# Designing a minibinder against an acylphosphatase

The target is an acylphosphatase from Actinomycetes.

Target sequence: MIDVIRRRALVSGVVQGVGFRFSTEGEADRIGVAGFVRNLPDGRVEVEVEGEPHDIEKLLTWLRDGGPSSARVDSVEIDEQDPTGASDFETR

Starting binder sequence: MDRDLRLIVKGLGTLVDDLEKLKKGEMTEADFLGELKAKAAFIKKYKEENPVDVAAVLRKERIEKEKDPERKEYYKEILKMVDKIIQ

Here is the predicted structure of the unmutated complex.
Amino acid sequence: MIDVIRRRALVSGVVQGVGFRFSTEGEADRIGVAGFVRNLPDGRVEVEVEGEPHDIEKLLTWLRDGGPSSARVDSVEIDEQDPTGASDFETR
Amino acid sequence: MDRDLRLIVKGLGTLVDDLEKLKKGEMTEADFLGELKAKAAFIKKYKEENPVDVAAVLRKERIEKEKDPERKEYYKEILKMVDKIIQ
């Protein structure tokens, strides 16, 4: 059986003010994962994604590879989260 | 509605939320403009391939359903800003 997992990614770099949230929403929709993206007060972007492990890895790989061309991703810190039953992807 | 148009409508809604944050001092002007420009660029590219009146779609899907008069005006402000960038 395929498990649903949830991950939290904290993205550092030049990632605010460059359309990162919109781009992440588009990629999450393309892959078919749920969760959210939001800007943090410290300048990072927080992404939580929930879905099948293979799909989650696609999104996390996209983030590690730099996300949208308008951003510069310096690091991505990934933590495990408990699934919440999310059914869509939100921009907060 | 197709996938890209759905993303546009949702994204314009998020810009209204961002405008509220900007007016409250909870978001910088630079961050707001970055999100606005990214969405405007996406809308411009979409319109090159799809003859669609994005403002009419937004009115039907969001503005007519919005009960807060202030947020209705924010939708109109956002559309004006997007139009200026796309031109």

All structures and binding effects described here are computed predictions, not experimental measurements.

## Variant 1

Q: How does the starting binder respond to Thr14Ser + Ala30Glu?

A: The variant scores far below its parent, the starting design, and no reliable binding pose emerges. In the parent, Thr14 on the binder's first helix rests against target Thr91, while Ala30 on the second helix grazes target Gly17. Serine gives up a methyl group, and glutamate brings bulk and charge close to a target loop. Either could be responsible, and both are dropped.

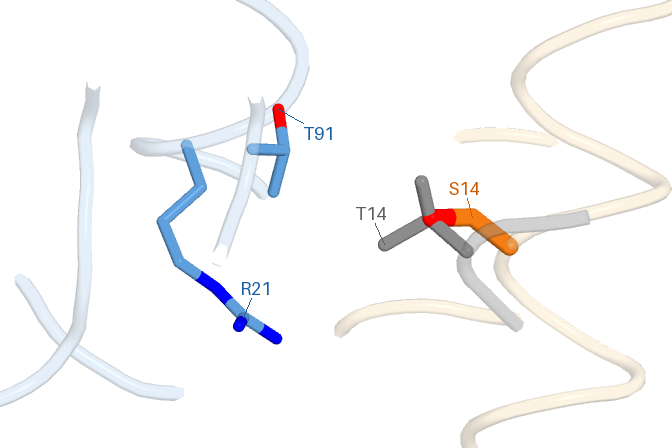
Thr14Ser near target Arg21 and Thr91, with the old side chain in gray, the new one in orange and target residues in blue. In every panel, a dashed line is a polar contact in that particular model; the description keeps to bonds found in a majority of the models.

## Variant 2

Q: What is the effect of Asp18Ser + Phe42Met?

A: The predicted effect is strongly negative, and the binder cannot be placed with confidence. Asp18 in the first helix had formed a salt bridge with target Arg21, and Phe42 in the second had leaned on target Phe22. Losing a complementary charge and an aromatic ring together may be too much, though their shares cannot be separated.

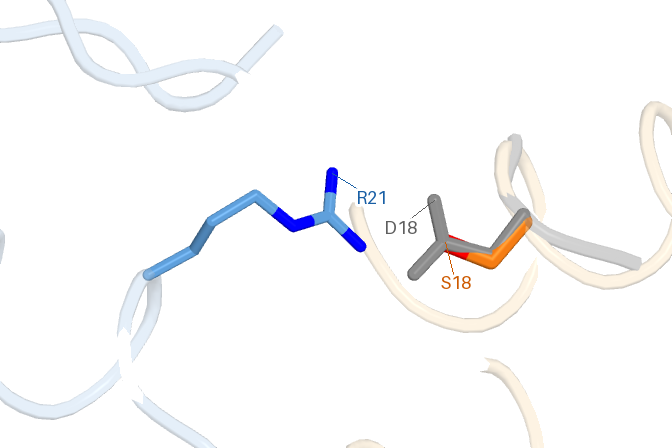
Asp18Ser beside target Arg21, with the variant laid onto the parent's pose.

## Variant 3

Q: What follows from Arg6Asn + Leu12Met, both in the first helix?

A: This variant scores above the parent and takes its place. Arg6 had a salt bridge to target Asp29, whereas Asn6 makes no lasting contact, and neither does leucine or methionine at binder position 12.

Nearby, binder Leu7 moves from target Asp29 onto Phe22 and Gly26, and binder Arg3 gains a hydrogen bond to the Asp29 backbone. In the second helix, Asp31 loses its hydrogen bond to target Gly17, and Glu35 stops lying against target Arg21. A more hydrophobic seat for Leu7 may explain the gain, but neither mutation can be credited alone.

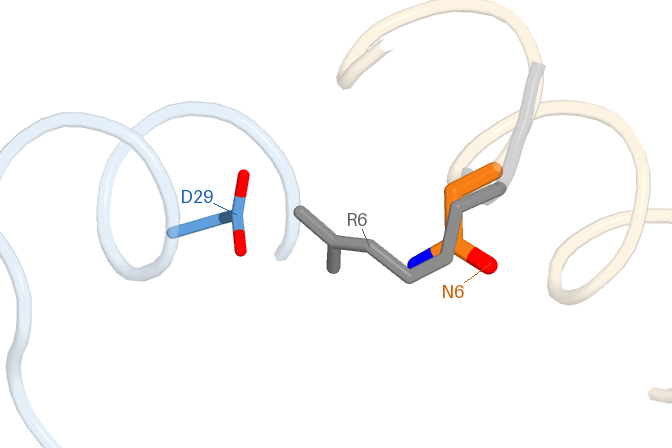
Arg6Asn and target Asp29.

## Variant 4

Q: How does Leu7Tyr + Glu35Tyr compare with the parent?

A: It scores far below, with no dependable pose. In the parent, Leu7 fits against Phe22, Glu25 and Gly26 on a target helix. Binder Glu35 hydrogen-bonds to the backbone of the target's Gly17, Val18 and Gly19 loop, the kind of site where backbone NH groups can cradle a carboxylate. Tyrosine may be too bulky in the first site, and it lacks the charge for the second.

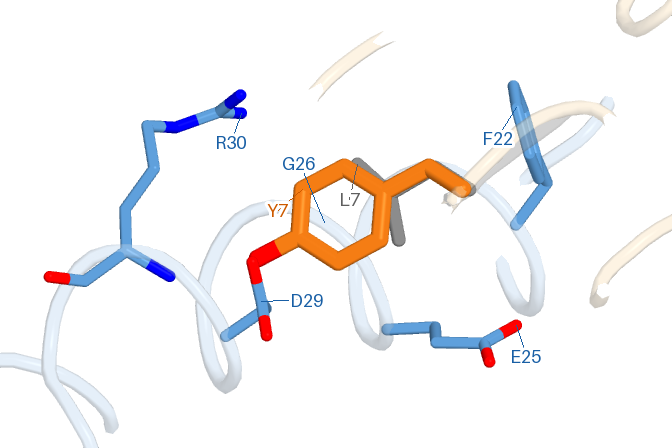
Leu7Tyr with target Phe22, Glu25, Gly26, Asp29 and Arg30.

## Variant 5

Q: What does Lys39Arg do in the binder's second helix?

A: Its predicted effect is large and positive, so Arg39 is carried forward. Like the lysine, the arginine lies against target Phe22. It also comes near target Arg21, which should be electrostatically unfavorable, so the contacts alone do not explain the gain. One possibility is that the flat guanidinium group covers the aromatic ring better than lysine can.

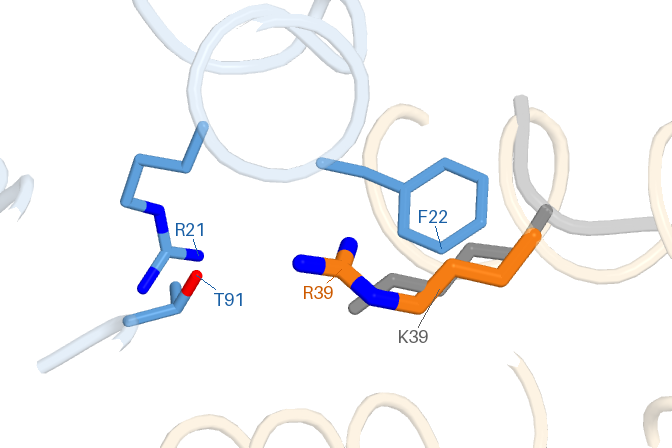
Lys39Arg with target Arg21, Phe22 and Thr91.

## Variant 6

Q: What happens with Arg3Lys, near the start of the first helix?

A: The variant scores about level with the parent, which is retained. Arg3 lies against target Asp29 and forms a salt bridge with it, while Lys3 hydrogen-bonds to that residue's backbone instead. This particular salt bridge appears to add little.

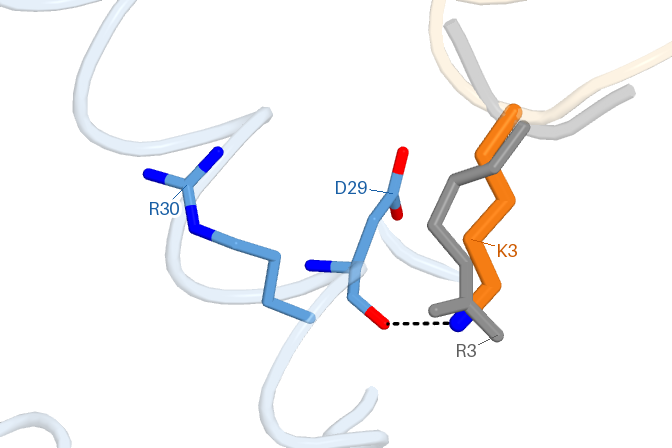
Arg3Lys beside target Asp29 and Arg30.

## Variant 7

Q: What comes of Asp18Gly on its own?

A: The predicted effect is negative. The salt bridge to target Arg21 disappears and the pose shifts, with binder Leu7 sliding from target Glu25 and Gly26 onto Asp29. New links, from binder Lys10 to target Asp88 and from binder Asp31 to target Arg21, evidently do not compensate.

This single mutation supports keeping Asp18, which probably helps hold the binder in register. Glycine's tendency to loosen helices may also contribute.

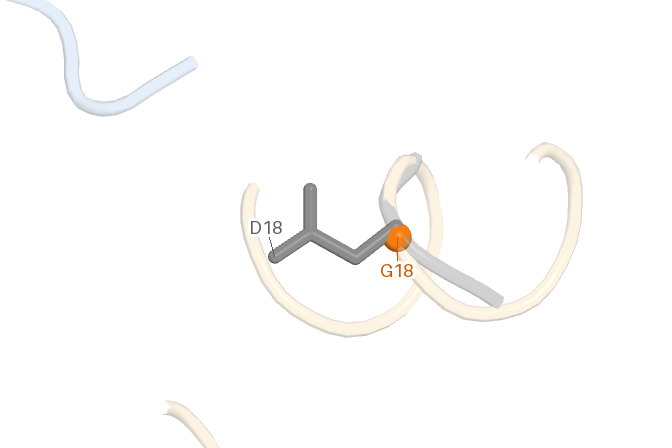
Asp18Gly, with the parent laid onto the variant's pose and no target residue close enough to be drawn.

## Variant 8

Q: How does the design fare with Lys21Arg + Arg39Phe?

A: It scores above the parent, and both mutations are kept. Binder position 21 remains a positive charge near the target's own Arg21. Phe39 preserves the contact with target Phe22 while removing the other positive charge near that arginine. Binder Lys10 loses a hydrogen bond to the backbone of target Phe89.

Aromatic packing with less repulsion is a plausible explanation, and it fits the idea that position 39 favors a flat group. A contribution from Lys21Arg cannot be excluded.

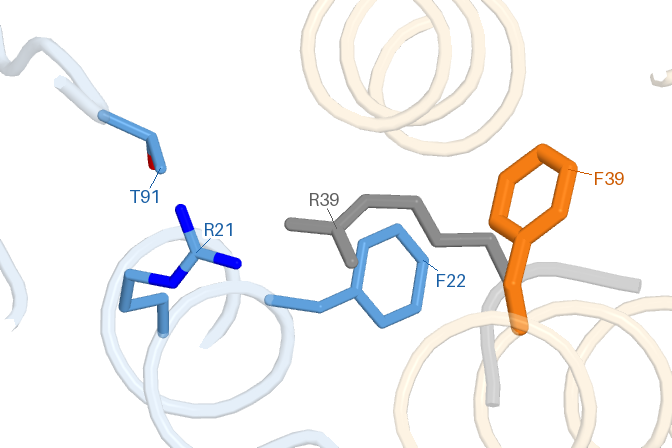
Arg39Phe with target Arg21, Phe22 and Thr91.

## Variant 9

Q: What is the result of Gly11Ser + Glu35Arg?

A: The pair scores far below the parent and yields no trustworthy pose. Gly11 in the binder's first helix just brushes target Phe22, so even a small side chain might crowd it. Arg35 reverses the charge of the group that had bonded to the backbone of target Gly17, Val18 and Gly19. That reversal is the more obvious suspect, but it is not tested alone.

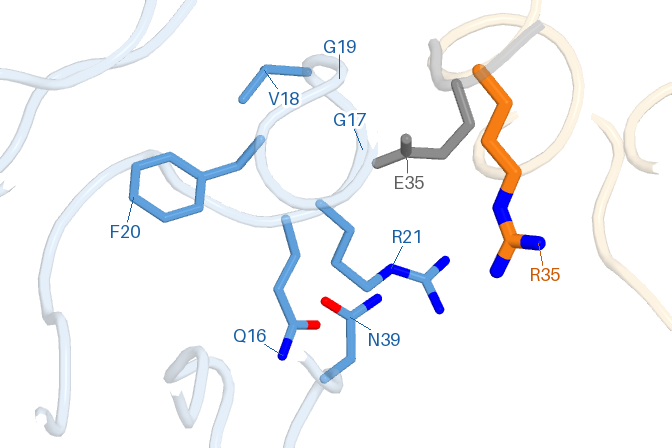
Glu35Arg at the target loop from Gln16 to Gly19, with target Phe20, Arg21 and Asn39.

## Variant 10

Q: Where does Thr14Asn + Pro51Asp leave the design?

A: It scores far below the parent. Asn14 keeps the contact with target Thr91 and adds hydrogen bonds to it and to target Glu25. Binder Lys10 also gains contact with target Glu25 and Phe89. Position 51, in a binder loop, stays clear of the target with either residue.

These contacts do not account for the drop. Threonine's methyl group or proline's rigidity may matter, and extra hydrogen bonds are no guarantee of tighter predicted binding.

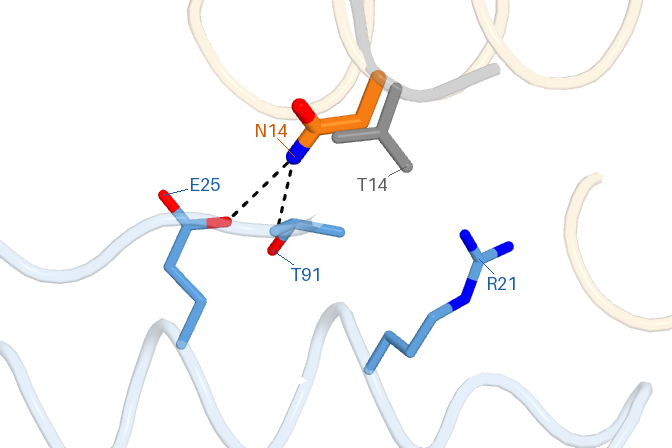
Thr14Asn with target Arg21, Glu25 and Thr91.

## Variant 11

Q: What does Arg3Phe + Asp18Asn bring?

A: The predicted effect is strongly negative. Phe3 lies across target Asp29 and Arg30 without arginine's polar bonds, and neutral Asn18 no longer holds target Arg21. Binder Leu7 loses touch with target Phe22 and Glu25, and binder Glu35 loses its hydrogen bond to target Gly17, although Lys10 gains contacts.

Given the result for Asp18Gly, the missing charge at position 18 is a likely contributor. The phenylalanine may add to the cost.

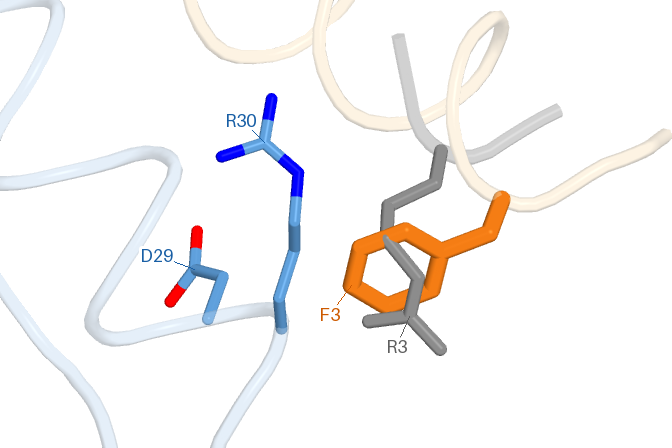
Arg3Phe beside target Asp29 and Arg30.

## Variant 12

Q: How does the binder respond to Asp18Lys + Glu35His?

A: The variant scores far below the parent, and its placement on the target becomes uncertain. Lys18 puts a positive charge where aspartate had paired with target Arg21. His35 replaces the carboxylate bound to the target's Gly17 to Gly19 backbone with a mostly neutral ring. The binder thus gives up both of these likely anchors at once.

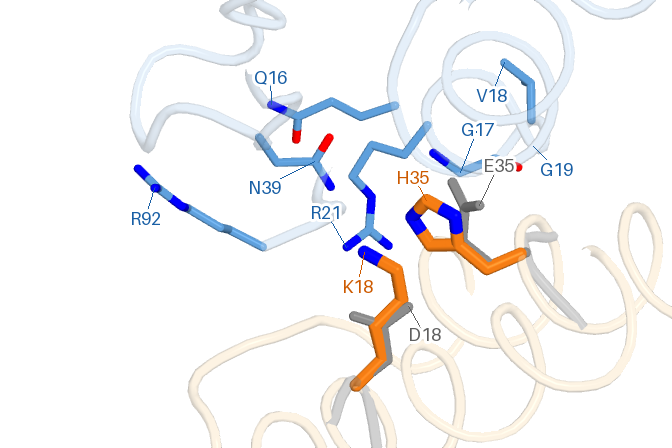
Glu35His and Asp18Lys laid onto the parent's pose, with target Gln16 to Gly19, Arg21, Asn39 and Arg92.

## Variant 13

Q: What is the outcome of Leu7Ile + Lys10Glu?

A: A large negative effect is predicted. Ile7 still reaches target Phe22 but no longer meets Glu25 or Gly26, perhaps because it branches closer to the backbone. At binder position 10, a salt bridge with target Glu25 gives way to neighboring negative charges. Both changes look unfavorable for the fit along the target helix.

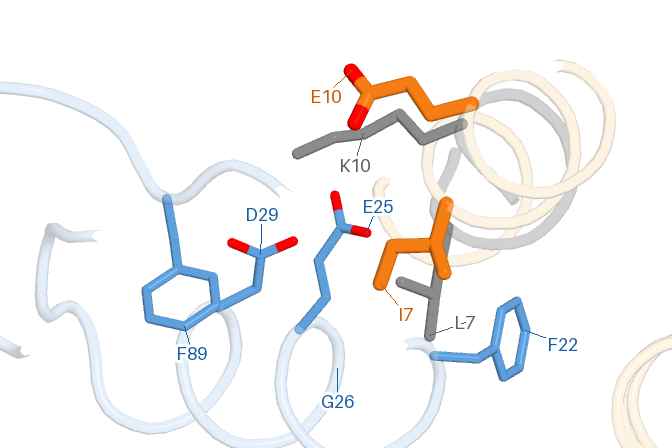
Leu7Ile and Lys10Glu with target Phe22, Glu25, Gly26, Asp29 and Phe89.

## Variant 14

Q: What does reversing a charge with Arg3Glu do?

A: The predicted effect is essentially neutral, and the parent stays. Glu3 gives up arginine's bonds to target Asp29 and rests against target Arg30. Binder Lys10 picks up a salt bridge to Asp29 and sits more closely against target Glu25, which may offset the loss. Position 3 evidently does not require a positive charge.

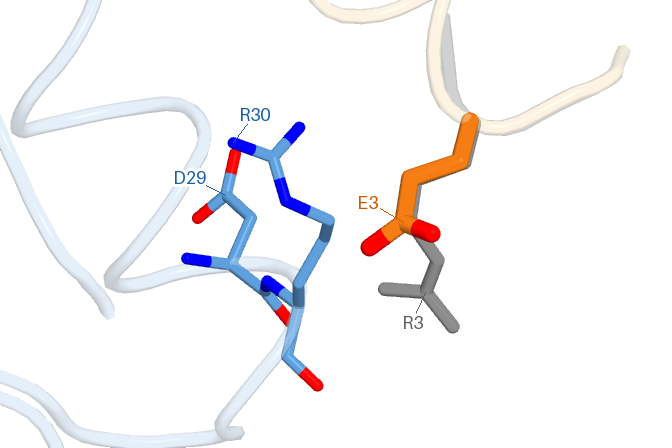
Arg3Glu beside target Asp29 and Arg30.

## Variant 15

Q: How does Arg3Ile + Asp17Asn compare?

A: It scores about the same as the parent and is not adopted. Ile3 only skims target Asp29 and Arg30, and binder position 17 has no persistent target contact before or after. Binder Asp4 now pairs with target Arg30, and Lys10 again reaches target Asp29. Neighboring residues seem able to take over at this end of the helix.

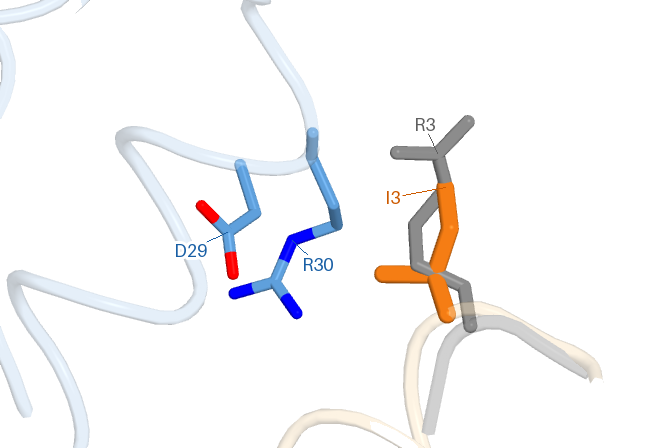
Arg3Ile beside target Asp29 and Arg30.

## Variant 16

Q: What happens with Arg3Met + Glu35Asp?

A: The predicted effect is negligible, so the parent is unchanged. Met3 leans on target Arg30, while binder Lys10 once more pairs with target Asp29. Asp35 preserves the hydrogen bonds to the backbone of target Gly17, Val18 and Gly19, and adds a salt bridge to target Arg21. Set beside the variants carrying tyrosine, arginine or histidine here, this suggests that the carboxylate matters more than side-chain length.

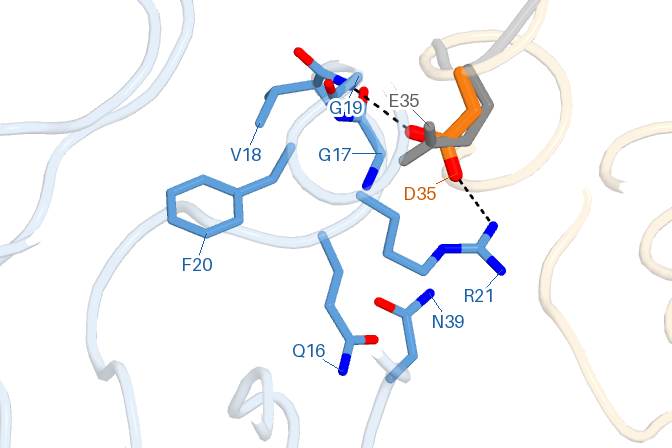
Glu35Asp at the target loop from Gln16 to Gly19, with target Phe20, Arg21 and Asn39.

## Variant 17

Q: What is the effect of Leu7Val + Phe42Leu?

A: The variant scores below the parent and is dropped. The shorter Val7 makes only glancing contact with target Phe22 and Gly26, while Leu42 still meets Phe22 but without an aromatic ring. Binder Thr14 and Leu15 also come against Phe22, apparently without making up the difference. The smaller side chains probably fill this hydrophobic patch less well, though either could dominate the loss.

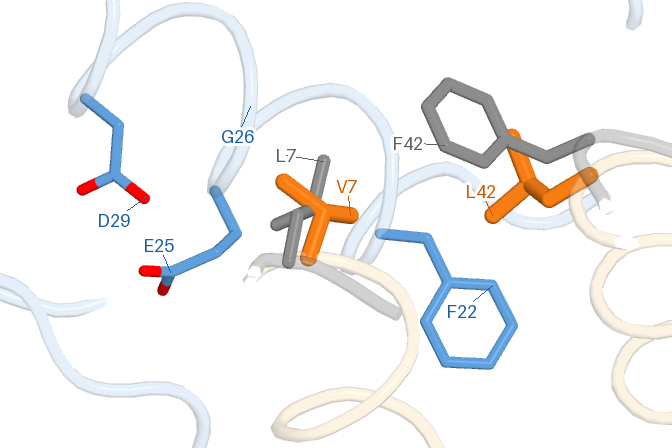
Leu7Val and Phe42Leu with target Phe22, Glu25, Gly26 and Asp29.

## The overall design and what the target favors

The best design is variant 8, which scores far above the start and has a confidently predicted interface. Relative to the start, it carries Arg6Asn + Leu12Met + Lys21Arg + Lys39Phe.

Final binder sequence: MDRDLNLIVKGMGTLVDDLERLKKGEMTEADFLGELKAFAAFIKKYKEENPVDVAAVLRKERIEKEKDPERKEYYKEILKMVDKIIQ

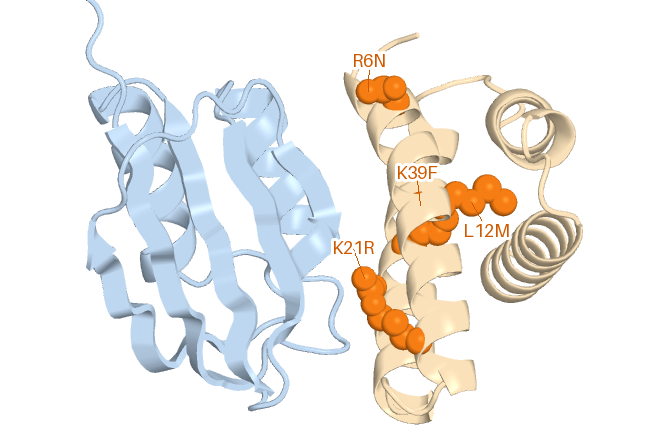
The final complex, with the target in pale blue, the binder in pale orange and side chains that differ from the start as orange spheres.

The predictions favor hydrophobic cover for target Phe22, supplied by binder Leu7, Phe39 and Phe42. At position 39, arginine scores far above lysine, and phenylalanine, alongside Lys21Arg, scores higher still.

They also favor well-placed charges on the binder: Asp18 against target Arg21, glutamate or aspartate at position 35 against the target's Gly17 to Gly19 backbone, and Lys10 against target Glu25. Binder Thr14, resting on target Thr91, is worth keeping too. Binder position 3 is permissive, with lysine, glutamate, isoleucine and methionine all appearing in variants that score level with the parent.

The changes to avoid are removing the negative charge at binder position 18 or 35, reversing the charge at 10, and replacing Leu7 or Phe42 with the alternatives tried here. Among these warnings, only the one for position 18 is backed by a single mutation, so the others are less certain.